Shaping a nanobody against a mussel CUB domain

A phenylalanine near the end of the target's chain lay where three parts of a nanobody met: the framework and the binding loops CDR2 and CDR3. The target was a CUB domain-containing protein from Mytilus galloprovincialis. All structures and binding effects described here came from computation, and none was measured.

Target sequence: MSPNYPSNYYDNAVISWSHRTDEGRRFVILAIVIDLEETFDWLKVYHRPDKITELASWTGTLYSENVYSRDNYVYIEFTSDGSRTSMGFQIVVFPE

Starting nanobody: EVQLVESGGGLVQPGGSLRLSCAASGRTSDLLMMAWFRQAPGQEREFVAGIILRTGETLYADSVRGRFTNSRDNSKNTLYLQMNSLRAEDTAVYYCAAADKDLVMIALTADDFDYWGQGTLVTVSS

The predicted pose of the binder on its target:
Amino acid sequence: MSPNYPSNYYDNAVISWSHRTDEGRRFVILAIVIDLEETFDWLKVYHRPDKITELASWTGTLYSENVYSRDNYVYIEFTSDGSRTSMGFQIVVFPE
Amino acid sequence: EVQLVESGGGLVQPGGSLRLSCAASGRTSDLLMMAWFRQAPGQEREFVAGIILRTGETLYADSVRGRFTNSRDNSKNTLYLQMNSLRAEDTAVYYCAAADKDLVMIALTADDFDYWGQGTLVTVSS
């Protein structure tokens, strides 16, 4: 259980990250641990910020998951419905 | 608090090998990842190799993949970097770095790491 995720969100709180590497390379997104309130808190990986193409969607308790981006760009988003039981996640984003 | 001490740097000919060591002490049970970075003169620190402590999974920069091997001795809290087939462009100060379990690591840049050693110089020259 990760104690480090804040549980202070009341409205559709969103934290996001975007990453770009050199053309011709891709990212691997390694979810070392996901420990989120199942179905209420989500970590999602998208091709672009428009969120049309979803590459991965993680909730609940998961270990050692991964996904590859389609190109040299990736958009990652954490959402919470304001629940106080969110536990956290640890991910590594690495260009390959 | 975590302290990191590197050793093993030196002068080596192209095509040669060196093995770097990083001894970790302090509150090492909270660490998520240990890694090697390097910095050549006039450049920013760049990721070289890393190991995810929970899983043992290793990650390598493209420029060193196949030539460098990260490994760890858990009984000694020591991270090793075996560097083979060294090239002139490998010349740099090599730093050991570590990141806490409390950190969400989105990208492997120097900013993602909380603890750093003082560095050990590797010079590859004929």

With each chain numbered sequentially, that phenylalanine was F94, on a largely hydrophobic target strand running from F89 to P95. The binder's F47, L59 and L108 rested against it, while CDR3 ran alongside the strand. Binder L32 and I52 touched target I32, and binder D62 formed a salt bridge with target R25. A script chose the swaps, and each candidate was compared with its parent, the best design up to that point.

The first candidate combined D102G and L103N in CDR3 and was predicted to bind better. Both old side chains had only grazed target Q90. N103 did the same, and G102 made no steady contact, so the contacts did not explain the gain. Glycine may have let the loop bend more easily, but neither swap was tested alone. Both were carried forward.

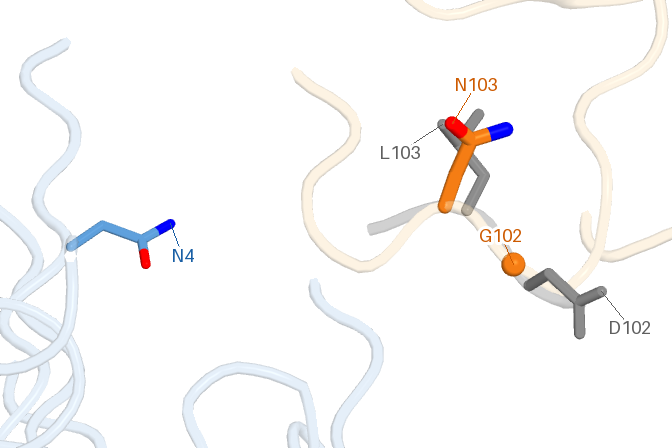
L103N and D102G near target N4, with old side chains in gray, new ones in orange and target residues in blue. Here and below, any dashes link polar atoms that lie close in one sampled model; the text follows the consensus of the predictions, so the two can differ.

With I106T, in CDR3, the modelled interaction got weaker. I106 had made backbone hydrogen bonds with target I91 and V93, which threonine hardly touched. Binder V104 also lost its backbone bond to I91, although I52 gained contact with target L30. A smaller, polar side chain apparently held the loop less well against this hydrophobic strand.

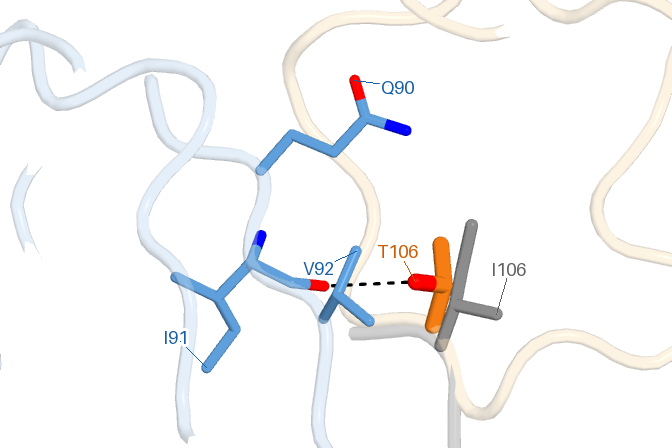
I106T beside target Q90, I91 and V92.

Three CDR3 swaps together, K101L, V104L and M105L, were expected to hurt. Position 101 kept its backbone bond to target Q90, and position 104 kept its hold on F89 and I91. At 105, leucine retained methionine's contacts with target W17 and I91 but exchanged I76 for V93. These small differences singled out no cause.

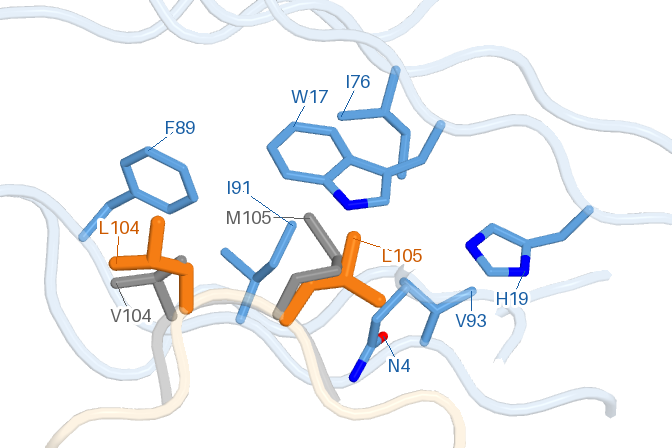
M105L and V104L among target W17, I76, F89, I91 and V93.

The CDR2 swap I52L gave a predicted loss. Both isomers lay against target I32, so the contacts offered no explanation. Isoleucine branches closer to the backbone than leucine does, and that shape may have fitted better.

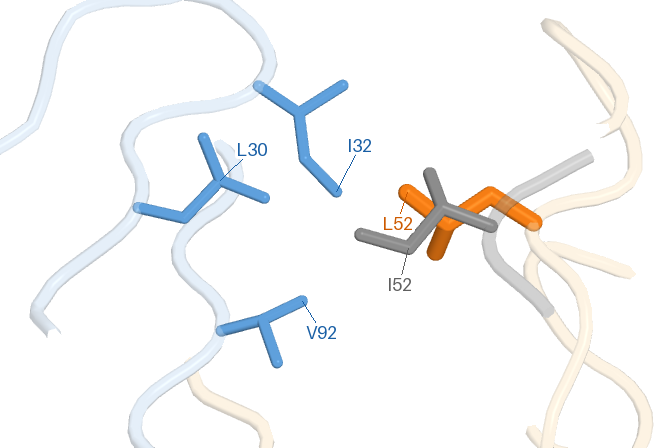
I52L with target L30, I32 and V92.

When K101L and V104L were paired without the swap at 105, the modelled interface deteriorated. The backbone bonds to target Q90 and I91 survived, and L104 reached M87 as well as F89. M105L had therefore not been necessary for the earlier loss, but the effects of these two swaps remained entangled.

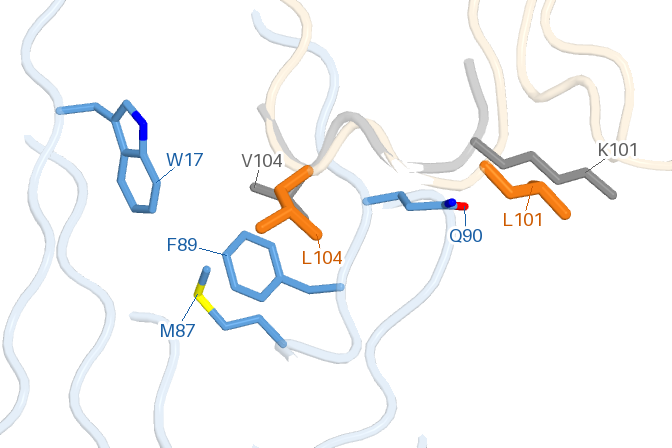
V104L and K101L near target M87, F89 and Q90.

A candidate carrying L108R, in CDR3, was predicted to bind worse. Leucine had covered target V92 and F94. Arginine instead lay against P95 and hydrogen-bonded to its backbone, bringing a positive charge close to target R25. Binder N103 gained contacts with M87 and F89, but V104 let go of F89 and I91, and L32 left target I32. Charge repulsion and lost packing plausibly outweighed the additions.

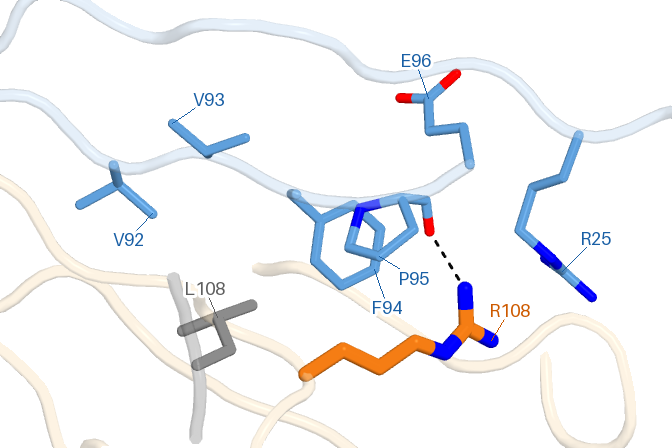
L108R near target R25, V92, F94 and P95.

The charge reversal K101E was expected to hurt. The bond to target Q90 used the binder's backbone and persisted, leaving the loss unexplained by contacts. The target's sequence has more acidic than basic residues, which may have favored lysine over glutamate.

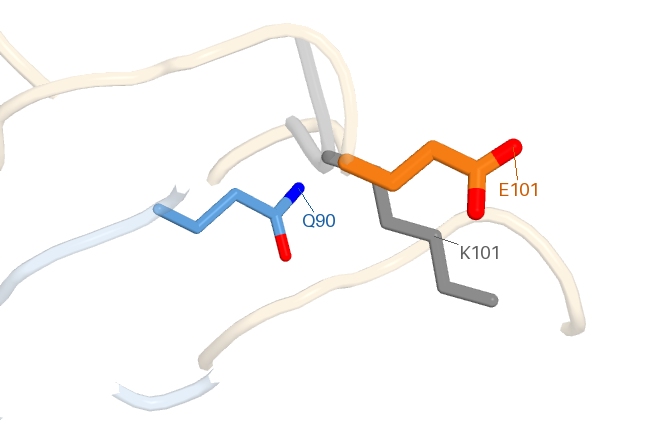
K101E beside target Q90.

Combining L59I, I106V and L108Y produced a large predicted loss. I59 still touched target F94, but the pose shifted. V106 met H19 instead of bonding to I91 and V93, and Y108 moved from V92 and F94 to F27 and P95. Binder V104 lost F89 and I91, and M105 lost I76. CDR3 seemed to have come unpaired from the strand, though no single swap could be blamed.

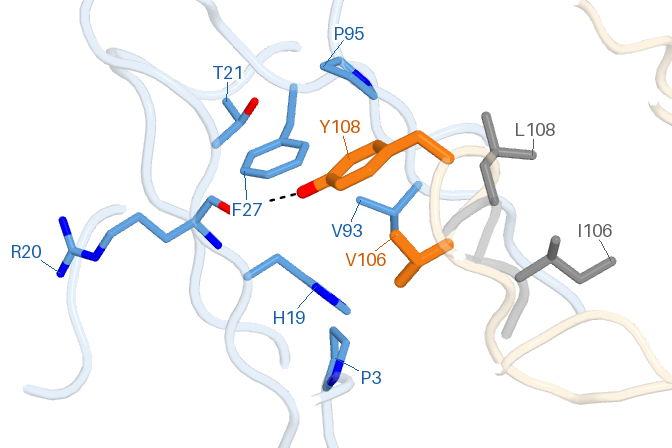
L108Y and I106V near target H19, F27, V93 and P95.

With V104L, I106L and L108D, the modelled interface improved. L104 left target F89 for W17, I76, I91 and V93, much the patch that binder M105 had occupied. L106 traded its backbone bonds for packing against H19 and V93. D108 lay against F94 and P95, in the region where arginine had met a like charge. Binder N103 gained hydrogen bonds to the backbone of M87 and F89, while L32 lost I32 and Q90, and K101 lost its bond to Q90.

All three swaps were carried forward. In this new parent, the backbone pairing with target I91 and V93 came from binder residues 103, 105 and 107 instead of 104 and 106. The loop had apparently slid by one residue, giving its side chains new surroundings. That could explain why V104L appeared in both losses and a gain, although the credit belonged to the combination.

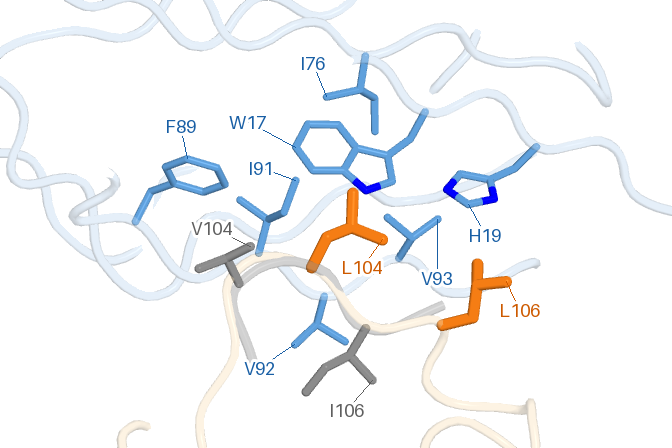
V104L and I106L with target W17, H19, I76, I91 and V93.

Enlarging two side chains through L106F and D108E made the modelled interaction weaker. F106 kept target H19 and V93, while E108 formed a salt bridge with R25, kept P95 and lost F94. Either the lost packing or the bulkier ring may have cost more than the salt bridge returned.

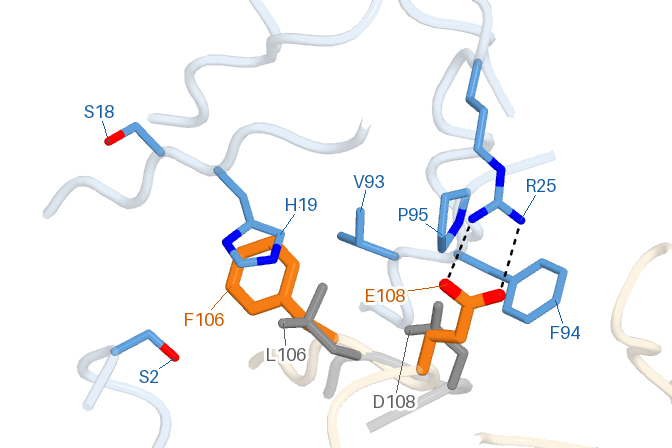
L106F and D108E near target H19, R25, F94 and P95.

The candidate with I52H, N103K and A107P was predicted to bind far worse. No reliable pose emerged, so only the old contacts could be read. I52 had covered target I32 and V92, N103 had bonded to M87, F89 and I91, and A107 had paired its backbone with V93. Proline lacks the amide hydrogen used in strand pairing, making it a suspect, but all three swaps altered contact positions.

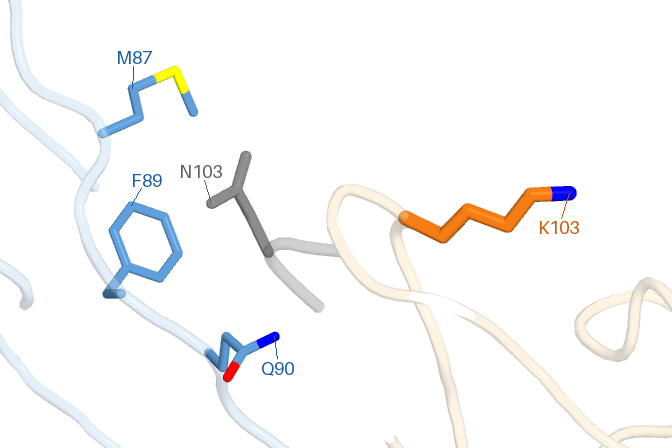
N103K laid onto the parent's pose, near target M87, F89 and Q90.

A107F with D108W brought a large predicted loss. The parent's small residues had both fitted against target F94, with A107 also bonded to V93 and D108 touching P95. The candidate could not be placed with confidence, perhaps because there was too little room for two aromatic side chains.

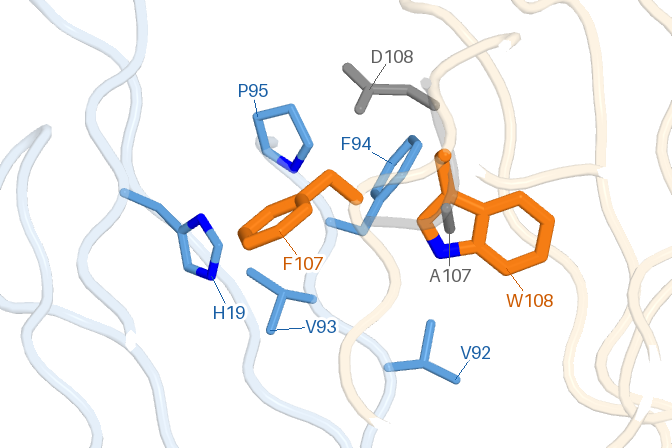
A107F and D108W laid onto the parent's pose, near target V93, F94 and P95.

Under L59I and K101H, the modelled interface deteriorated sharply. Lysine had rested against target Q90, whereas histidine found no steady partner. I59 kept its contact with F94, but binder F47, A107 and D108 all lost theirs. Loosening of this cluster probably mattered, whichever swap caused it.

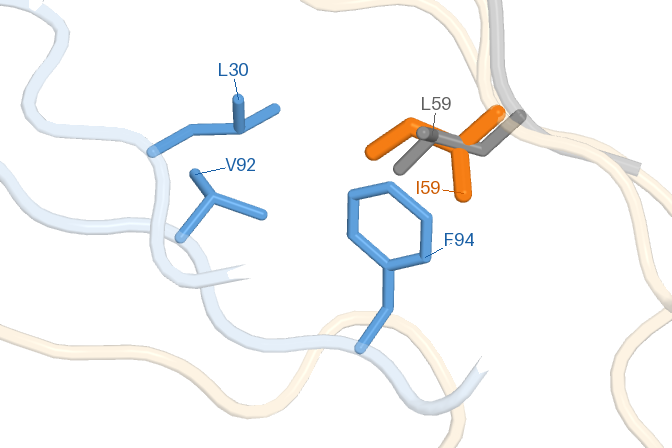
L59I with target L30, V92 and F94.

The CDR1 swap D30S left predicted binding about the same. Neither aspartate nor serine made steady contact with the target, consistent with a position outside the interface. The parent was retained.

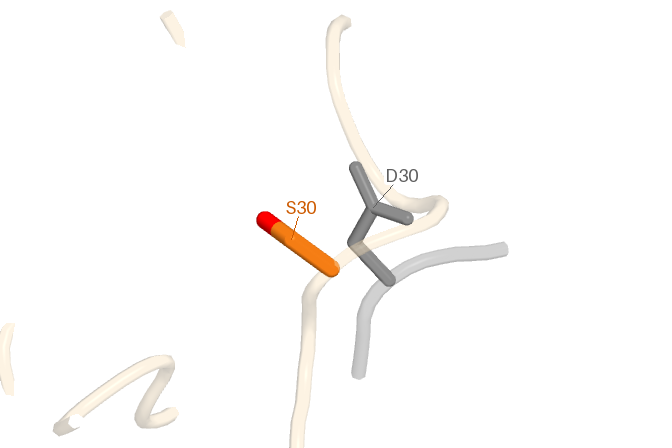
D30S, with no target residue close enough to be drawn.

On its own, M105L was expected to help. Both residues paired their backbone with target I91 and V93 and packed against V92, so the contacts did not account for the gain. Leucine is less flexible and may have filled the space with less loss of freedom. Its earlier appearance, in a losing combination, had come when position 105 faced W17. This time it was carried forward.

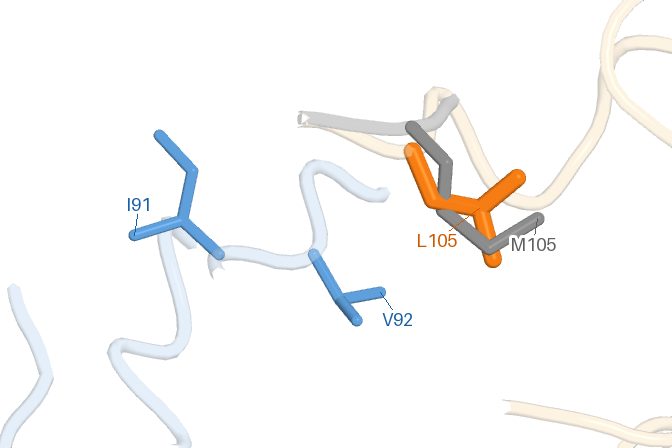
M105L beside target I91 and V92.

L31N and L32Q, both in CDR1, made little predicted difference. Position 31 had no steady contact before or after. L32, by now against target I32 and V92, gave way to a glutamine that only brushed Q90. That packing seemed dispensable in this pairing, but the parent stayed in place.

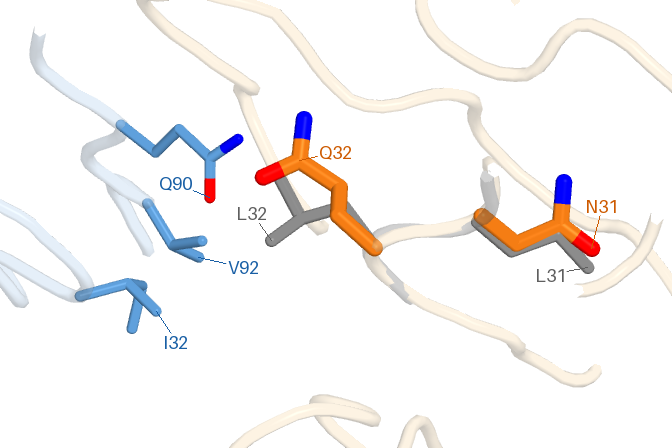
L32Q and L31N near target I32, Q90 and V92.

With L105F, the modelled interaction got much weaker. Phenylalanine preserved the backbone bonds and the contact with target V92, but elsewhere binder L32 lost V92, R54 lost V33 and K101 lost Q90. The ring may have acted as a wedge, holding neighboring residues off the target.

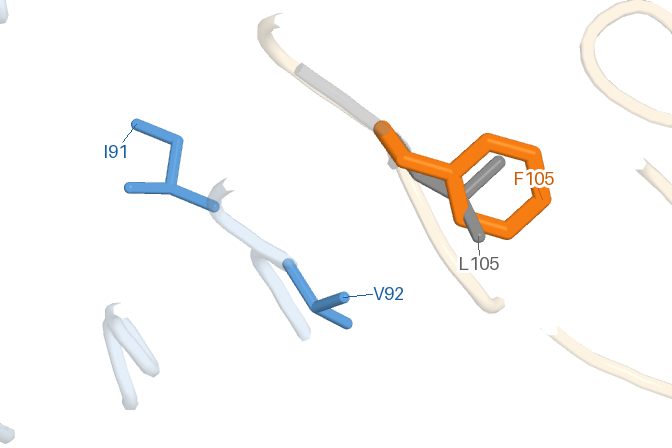
L105F beside target I91 and V92.

A candidate joining E57S, L105F and D108S was predicted to bind far worse. Serine at 57 gave up glutamate's contact with target L30, while S108 kept F94 and P95. F105 held its local contacts and L104 regained I76, but R54 and K101 again lost their partners, and A107 lost F94. L105F alone had caused a large predicted loss, so the serines' contribution was unclear.

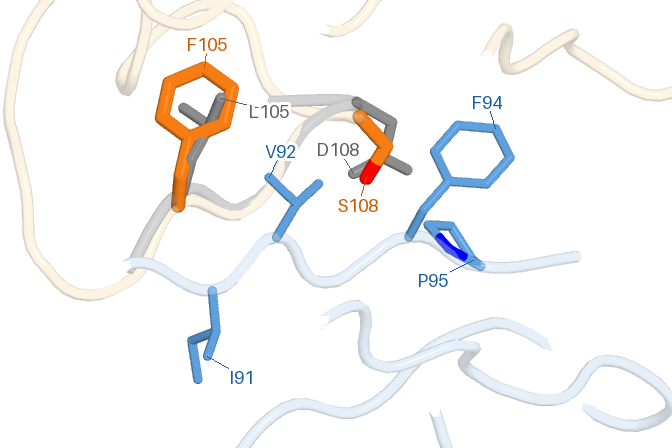
L105F and D108S near target I91, V92, F94 and P95.

The best design overall carried D102G, L103N, V104L, M105L, I106L and L108D, all in CDR3. It was predicted to bind far better than the starting nanobody, and its interface was modelled with confidence.

Final nanobody: EVQLVESGGGLVQPGGSLRLSCAASGRTSDLLMMAWFRQAPGQEREFVAGIILRTGETLYADSVRGRFTNSRDNSKNTLYLQMNSLRAEDTAVYYCAAADKGNLLLADTADDFDYWGQGTLVTVSS

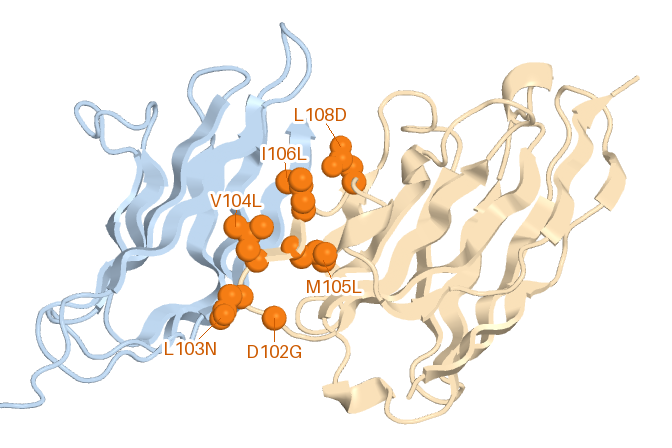
The final complex, with the target in pale blue, the binder in pale orange and side chains that differ from the start as orange spheres.

For this target, the predictions favored a CDR3 that paired its backbone with I91 and V93 through binder positions 103, 105 and 107, with asparagine at 103 also bonding to the backbone of M87 and F89. They favored medium-sized aliphatic side chains along that stretch: leucine at 104 against W17, at 105 against V92 and at 106 against H19. Target F94 was best surrounded by binder F47, L59 and the small A107 and D108. Isoleucine at 52 against target I32 and lysine at 101 beside Q90 were worth keeping, and the salt bridge from binder D62 to target R25 remained in the best design.

The predictions argued against phenylalanine at 105, leucine at 52, glutamate at 101, threonine at 106 and arginine at 108 near target R25. On evidence from combined swaps only, they also disfavored proline at 107 and aromatic residues at 106 to 108. Binder positions 30 to 32 appeared more tolerant, but along the strand, the modelled interface favored side chains that fitted without disturbing the backbone pairing or their neighbors.